# Changing a nanobody against a Parcubacteria guanylate kinase

The target is guanylate kinase, the enzyme that phosphorylates GMP to GDP, from the Parcubacteria group. Its site is rich in arginine, combining a loop and flanking helices with a tyrosine-lined pocket. Every structure and binding outcome here is computed, not measured.

Target sequence: MIAKIYRPFIITGPSAVGKSSLAKAILKKLKNFRPSTTYTTRPKRTKMSEDKIMHYVTRTEFKKLILNGKLLEWAEVYNNYYGTDAATLKRHLKKHHVLINIDVQGANLIRKKLANTVSIFILPDSLTFLARRLEQRGTPRRVKNIRLRTAAKEISQAPYFDYQIKNYNGRFEQTLARLLKIIKKEVK

Starting nanobody: QVQLQESGGGLVQAGGSLRLSCAASGSISGIDVMGWYRQAPGKLRELVAAIDIDGETNYADSVKGRFTISRDNAKNTVYLQMNSLKAEDTAVYYCNALEEFRYDEMDYWGQGTQVTVSS

Predicted complex (target, then binder):
């Protein structure tokens, strides 16, 4: 039995650590990888490359997906529903490794439900850098404090993931090389 | 796709008032923070005021007590009431929205509206 040949790889971390850019670069370099796909109620943004991995549905259709067990995990985030397509992920794993780019909440849910995962936590340069970015945008104090507390809580969960990689500001290619090394180690 | 359209700019005498509006053409259900920036000739764009979806505000020190930002979520619109205008307030005013998604974020900017304060 060779069911262990293809694995789900989870890339997660706090908001604004560059997960999406890293995931795109990995998929460009590793042709035997497929992205996970998502059902969402958010409006389509056609100038975003993400629409290749999104199924845009109504809230009513999303509720049917929940009731019919079609989602590996789901959450409501910023007044929109997002859920990972379970059937497409299972189909892809028959022939490909799957790269799952998701927030920390979703990564924790997937780790509990899906066998044989490799989980990688992307750490930010620092919380001080995040705080400066929020301040420069004029983020109201209450929202800024919530975002910083959330990021700190998420970062505290990093040791429970298989790997931790810091994405230093201005060092994208170094971070990508470290990610590819981990992925190559875990691929059989 | 969300597009932002500013209106309400124009010429006003010092001490006068203007009200800027910024209407979003698409859904803003995921847009937490909206705001106004301004850019005078030869200067960097600077924050004027920001407001979140719950109505909490933040103002640049230079406009505190004179400007009021507000938001009508049902109309997908943000406003800037500008009172006691000074010559230094002359600039192009830009509306901004930061839309956050589960996996990423996107910045939207309007085309800008000219505010000119004469003595």
């Amino acid at each position: 039995m060779i069911a262990k040949i293809y694995r789900p790889f989870i890339i997660t971390g706090p908001s604004a650590v560059g997960k999406s850019s890293l995931a795109k670069a990995i998929l460009k370099k590793l042709k035997n990888f497929r992205p996970s796909t998502t059902y969402t109620t958010r409006p389509k943004r056609t100038k975003m490359s993400e629409d290749k991995i999104m199924h845009y549905v109504t809230r009513t259709e999303f509720k049917k997906l929940i009731l019919n067990g079609k989602l590996l995990e789901w959450a409501e985030v910023y007044n929109n529903y997002y859920g990972t397509d379970a059937a497409t992920l299972k189909r892809h794993l028959k022939k490909h490794h799957v790269l799952i780019n998701i927030d920390v909440q979703g990564a924790n849910l997937i780790r509990k439900k899906l066998a044989n995962t490799v989980s990688i936590f992307i750490l930010p340069d620092s919380l001080t850098f995040l705080a400066r970015r929020l301040e420069q945008r004029g983020t109201p104090r209450r929202v800024k404090n919530i975002r910083l507390r959330t990021a700190a809580k998420e970062i505290s969960q990093a040791p429970y993931f298989d790997y931790q990689i810091k994405n230093y500001n201005g060092r994208f290619e170094q971070t990508l090389a470290r990610l590819l090394k981990i992925i190559k180690k875990e691929v059989k | 796709q969300v597009q932002l359209q500013e209106s309400g700019g124009g010429l006003v005498q010092a001490g006068g008032s203007l009200r800027l509006s910024c209407a979003a053409s698409g859904s803003i259900s995921g847009i937490d923070v909206m705001g106004w920036y301004r850019q005078a000739p030869g200067k960097l764009r600077e924050l004027v005021a920001a407001i979140d979806i719950d109505g909490e505000t933040n103002y640049a020190d230079s406009v505190k007590g004179r400007f009021t930002i507000s938001r009508d979520n049902a109309k997908n619109t943000v406003y800037l009431q500008m009172n006691s205008l000074k010559a230094e307030d002359t600039a192009v005013y830009y509306c901004n929205a930061l839309e956050e998604f589960r996996y990423d974020e996107m910045d939207y900017w309007g085309q800008g509206t000219q505010v000119t304060v004469s003595s």

Numbering is sequential along each chain. The binder's CDR2 lies against the target's Gly138 to Val143, while CDR3 reaches the pocket around the target's Tyr82. Each mutant is made from the best design so far, the parent sequence, and compared with it.

## L98W and E100W

In CDR3, Leu98 rests on the target's Arg137, while Glu100 hydrogen-bonds to the target's Tyr78 and pairs with its Arg147. This mutant is predicted to bind about as well as the parent sequence, which stays. Trp98 adds the target's Leu134, and Trp100 lies against its Tyr78, Val143 and Arg147. Extra packing may offset the lost polar bonds.

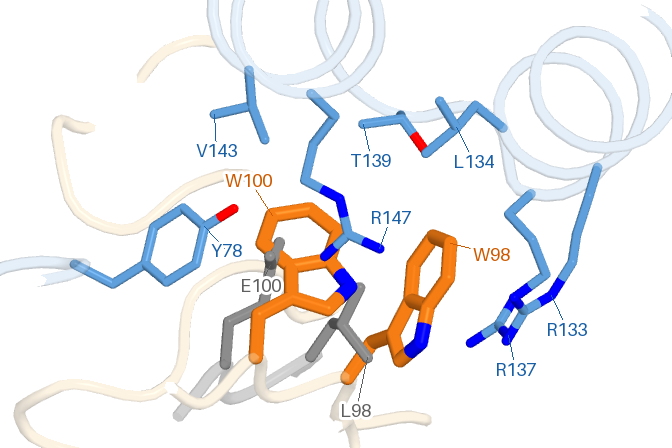
L98W and E100W near the target's Tyr78, Arg137 and Arg147, with old side chains gray, new ones orange and target residues blue. The close-ups each come from a single predicted structure, whose polar contacts are dashed; the text follows the consensus of the predictions, so the two can differ.

## F101Q and D107Y

CDR3's Phe101 leans on the target's Arg42 and Arg45, and Asp107 pairs with the target's Arg137. With these changes, the predicted hold loosens sharply. No reliable pose emerges; losing either the ring or the charge could be responsible.

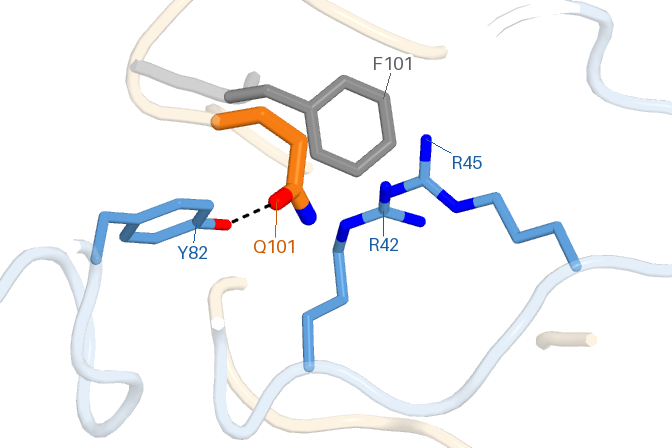
F101Q beside the target's Arg42, Arg45 and Tyr82.

## S29G and D52N

CDR1's Ser29 grazes the target's Tyr78 and Asn79, and CDR2's Asp52 sits against its Pro140 and Val143. This mutant plausibly binds far worse in the model. Its placement is uncertain, and those modest contacts do not explain the drop.

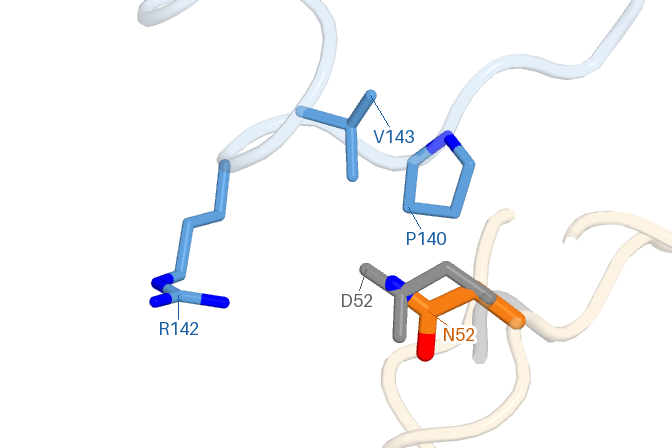
D52N beside the target's Pro140, Arg142 and Val143.

## F101G

Here the binder's ring against the target's Arg42 and Arg45 is removed on its own. The computed outcome is a decline, with no dependable pose. Aromatic rings pack well against arginine, and glycine probably gives up that support while making CDR3 floppier.

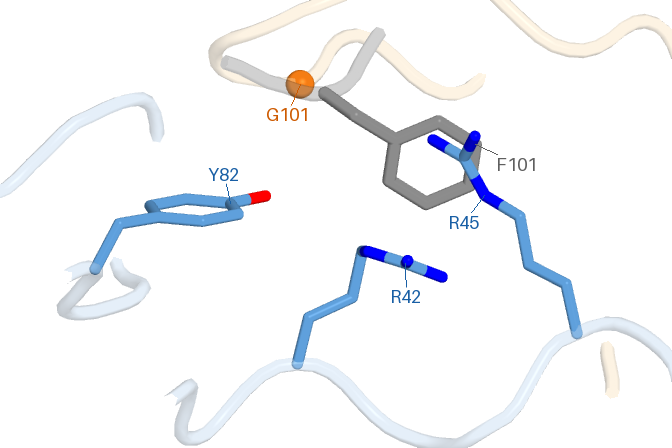
F101G near the target's Arg42 and Arg45.

## F101Y and E105K

Phe101, against the same target arginines, gains a hydroxyl, and CDR3's Glu105, paired with the target's Arg133, reverses charge. The mutant is predicted to underperform the parent sequence badly and cannot be placed reliably. Lysine among arginines suggests repulsion, though the tyrosine may contribute.

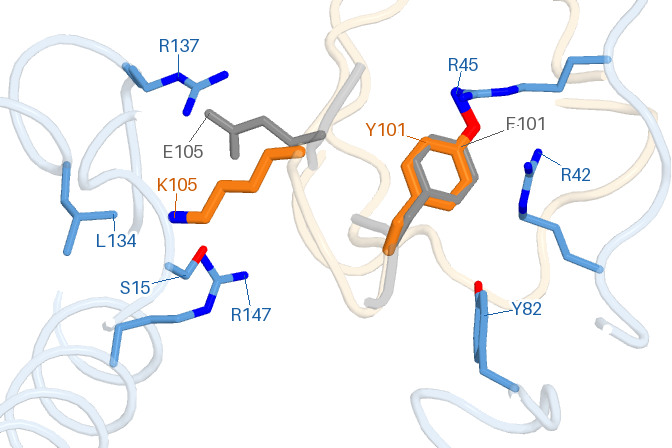
F101Y and E105K with the target's Arg42, Arg45, Arg137 and Arg147.

## A50G and Y108E

CDR2's Ala50 brushes the target's Gly138 and Pro140, and CDR3's Tyr108 hydrogen-bonds to its Arg45. With both changed, binding is expected to fall steeply. The pose is unresolved, so the cause is unclear, but adding an acid near arginine is apparently no guarantee.

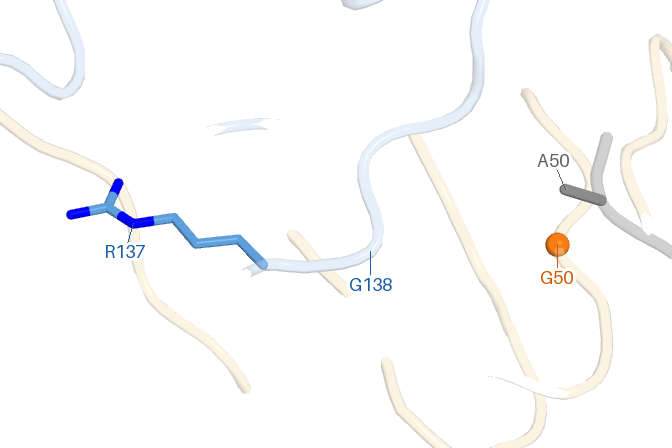
A50G near the target's Arg137 and Gly138.

## L98R and E105D

The binder's Leu98 lies on the target's Arg137, and Glu105 pairs with the target's Arg133. These changes produce much looser predicted binding, without a trustworthy pose. Placing arginine against arginine is the likelier problem, although neither change is isolated.

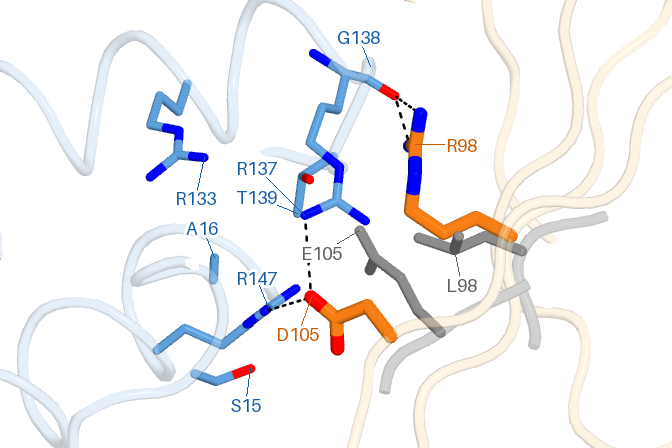
L98R and E105D near the target's Arg133, Arg137 and Arg147.

## D52A and E56D

In CDR2, Asp52 touches the target's Pro140 and Val143. Glu56 hydrogen-bonds to the target's backbone at Arg141 and Arg142 and forms a salt bridge with the latter. The modelled hold tightens, and this mutant becomes the parent sequence.

Ala52 makes only light contact, and Asp56 keeps the backbone bonds, though not the salt bridge in this model. The binder's Glu105 takes over the target's Arg137 from Asp107. Removing a charge from a nonpolar patch may help, but the changes share the credit.

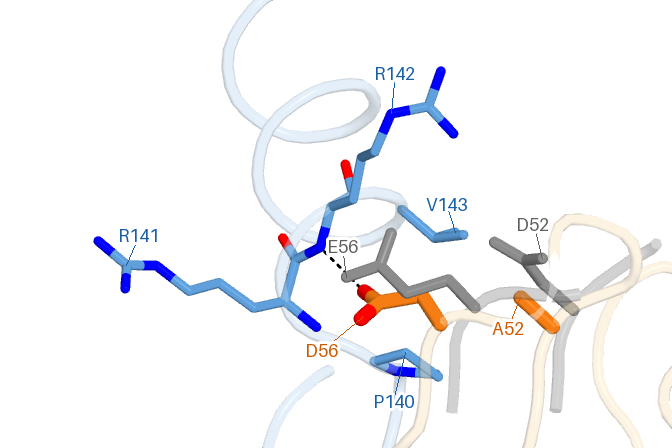
D52A and E56D along the target's Pro140 to Val143.

## D104L and E105R

CDR3's Asp104 sits near the like-charged target Glu50, and Glu105 pairs with the target's Arg137. The prediction is that this mutant binds far worse. No firm pose results; any relief at 104 may be outweighed by another positive charge facing arginine.

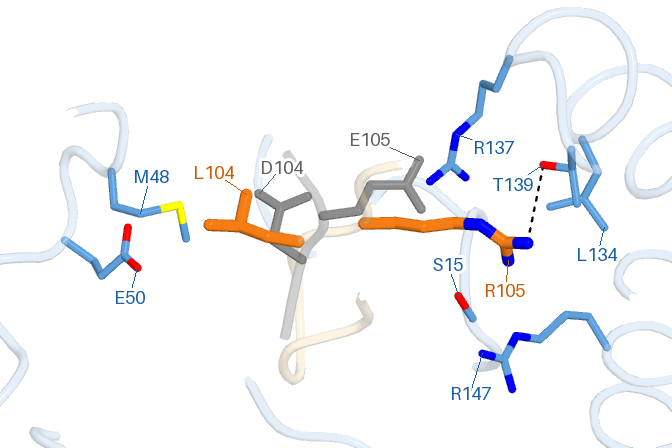
D104L and E105R near the target's Glu50, Arg137 and Arg147.

## L98Q

The binder's Leu98, which only packs against the target's Arg137, changes alone. The predicted outcome is an improvement, and the change is carried forward. Gln98 keeps the packing and adds a hydrogen bond to that arginine's backbone. The binder's Asp107 regains its salt bridge there, while Glu100 loses its bond to the target's Tyr78. A neutral amide probably suits this polar, positive spot.

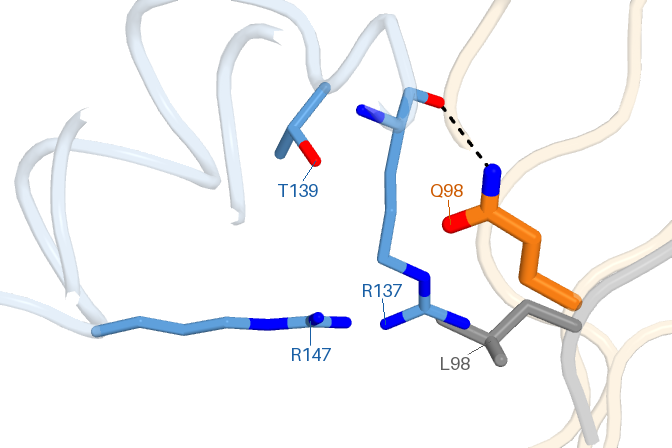
L98Q beside the target's Arg137 and Thr139.

## G30N and F101Y

CDR1's Gly30 has no consistent partner, and Phe101 rests on the target's Arg42 and Arg45. The mutant underperforms the parent sequence in the prediction. Asn30 hydrogen-bonds to the target's Asn80 and Tyr101 retains both arginines, but the binder's Glu100 slips off the target's Tyr78. That loss may outweigh the new bond.

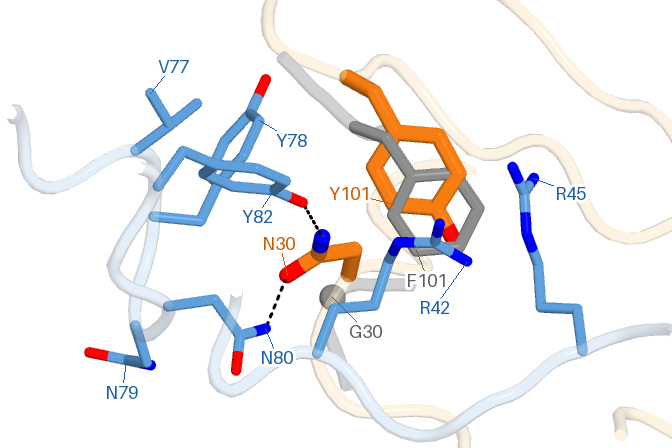
G30N and F101Y with the target's Arg42, Arg45, Tyr78 and Asn80.

## A50H and D56M

The binder's Ala50 skims the target's Gly138 and Pro140. Asp56 bonds to the target's backbone at Arg141 and Arg142 and, in the current parent sequence, pairs with Arg142. Expected binding drops heavily, and no credible pose remains. Histidine may crowd the loop, and methionine cannot replace a carboxylate's bonds.

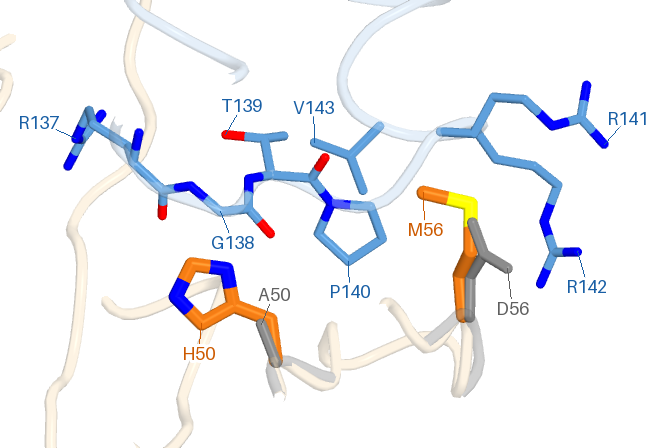
A50H and D56M, laid onto the earlier design's pose, beside the target's Gly138 to Arg142.

## E100F and E105D

The binder's Glu100 now touches the target's Tyr78 and pairs with its Arg137 and Arg147, while Glu105 pairs with its Arg133 and Arg137. These changes produce tighter predicted binding, and both enter the parent sequence.

Phe100 nestles against the target's Tyr78, Val143 and Arg147, and Asp105 bridges its Arg137 and Arg147. The pair seems to divide the work, with a ring for packing and an acid for the charges. Tryptophan at 100 reached the same residues without a net gain, but had a different companion change.

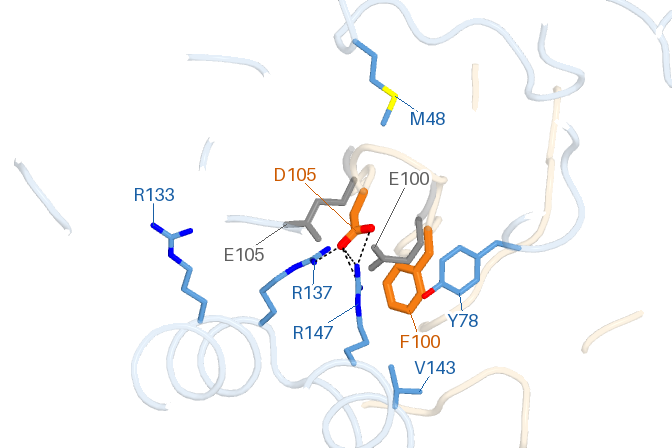
E100F and E105D among the target's Tyr78, Arg137, Val143 and Arg147.

## I28V and R102P

CDR1's Ile28 grazes the target's Arg45. CDR3's Arg102 pairs with the target's Glu73 and Asp103 and lies along its Val77, Tyr82 and Ile102. The computed hold loosens greatly. Pro102 still touches Val77 and Tyr82 and gains a backbone bond to the target's Lys19, but the salt bridges vanish, probably the main cost. Val28 makes no lasting contact, and neighboring CDR1 hydrogen bonds also go.

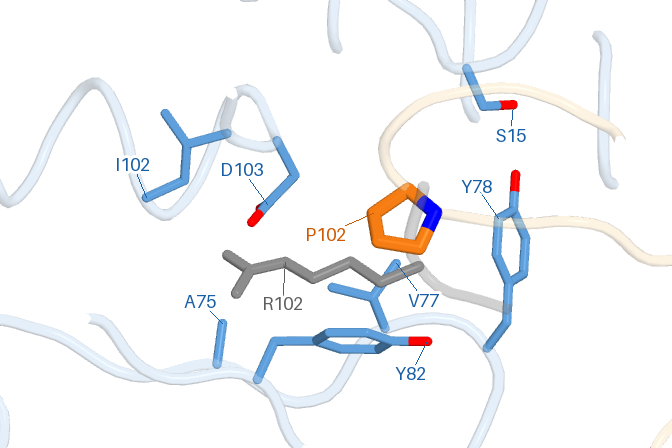
R102P near the target's Val77, Tyr82 and Asp103.

## S29W and E99L

CDR1's Ser29 now touches the target's Pro43 and hydrogen-bonds to its Asn80, while CDR3's Glu99 pairs with its Arg45. Modelled binding is plausibly much weaker. Trp29 contacts the target's Arg59 instead, Leu99 meets its Pro43, and the binder's Ser27 loses its bonds to Arg45. The new packing seems a poor exchange for that polar network.

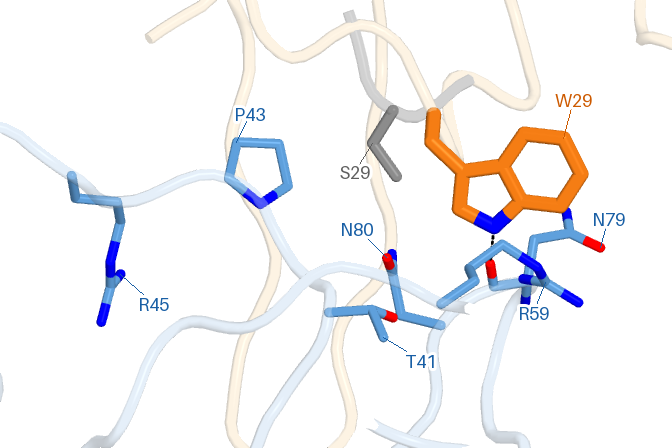
S29W with the target's Pro43, Arg59 and Asn80.

## T57K and M106I

CDR2's Thr57 brushes the target's Pro140, and CDR3's Met106 rests on its Met48. The predicted outcome is essentially no change, so the parent sequence stands. Lys57 finds no stable partner, and Ile106 keeps Met48 while adding the target's Arg45. Both positions appear tolerant of these changes.

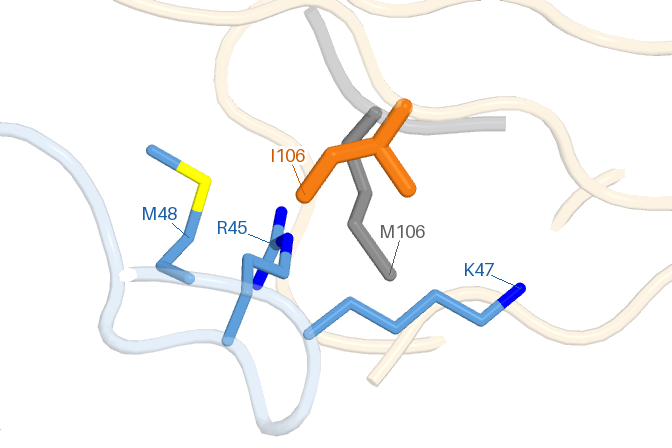
M106I beside the target's Arg45 and Met48.

## What this target wants

The best design carries D52A, E56D, L98Q, E100F and E105D. It is predicted to bind far better than the start, with moderate confidence in its interface.

Final nanobody: QVQLQESGGGLVQAGGSLRLSCAASGSISGIDVMGWYRQAPGKLRELVAAIAIDGDTNYADSVKGRFTISRDNAKNTVYLQMNSLKAEDTAVYYCNAQEFFRYDDMDYWGQGTQVTVSS

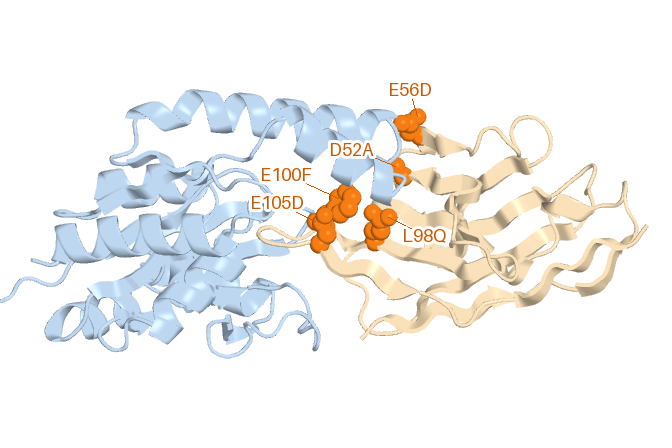
The final complex, with the target pale blue, the binder pale orange and changed side chains as orange spheres.

The predictions favor binder acids facing the target's arginines: Asp54 and Asp56 at Arg142, Glu99 at Arg45, Asp105 at Arg137 and Arg147, and Asp107 at Arg137. The binder's Arg102 supplies the opposite charge for the target's Glu73 and Asp103, with Tyr103 packed beside it.

They also favor phenylalanine at binder positions 100 and 101, a neutral amide at 98, alanines at 50 and 52 against the target's Pro140, and small polar residues at 27 and 29. Avoid stripping the ring from 101. Positive charge at 98 or 105, bulk at 29 or 50, and loss of charge at 56, 99 or 102 also look unfavorable, though each was tested only alongside another change.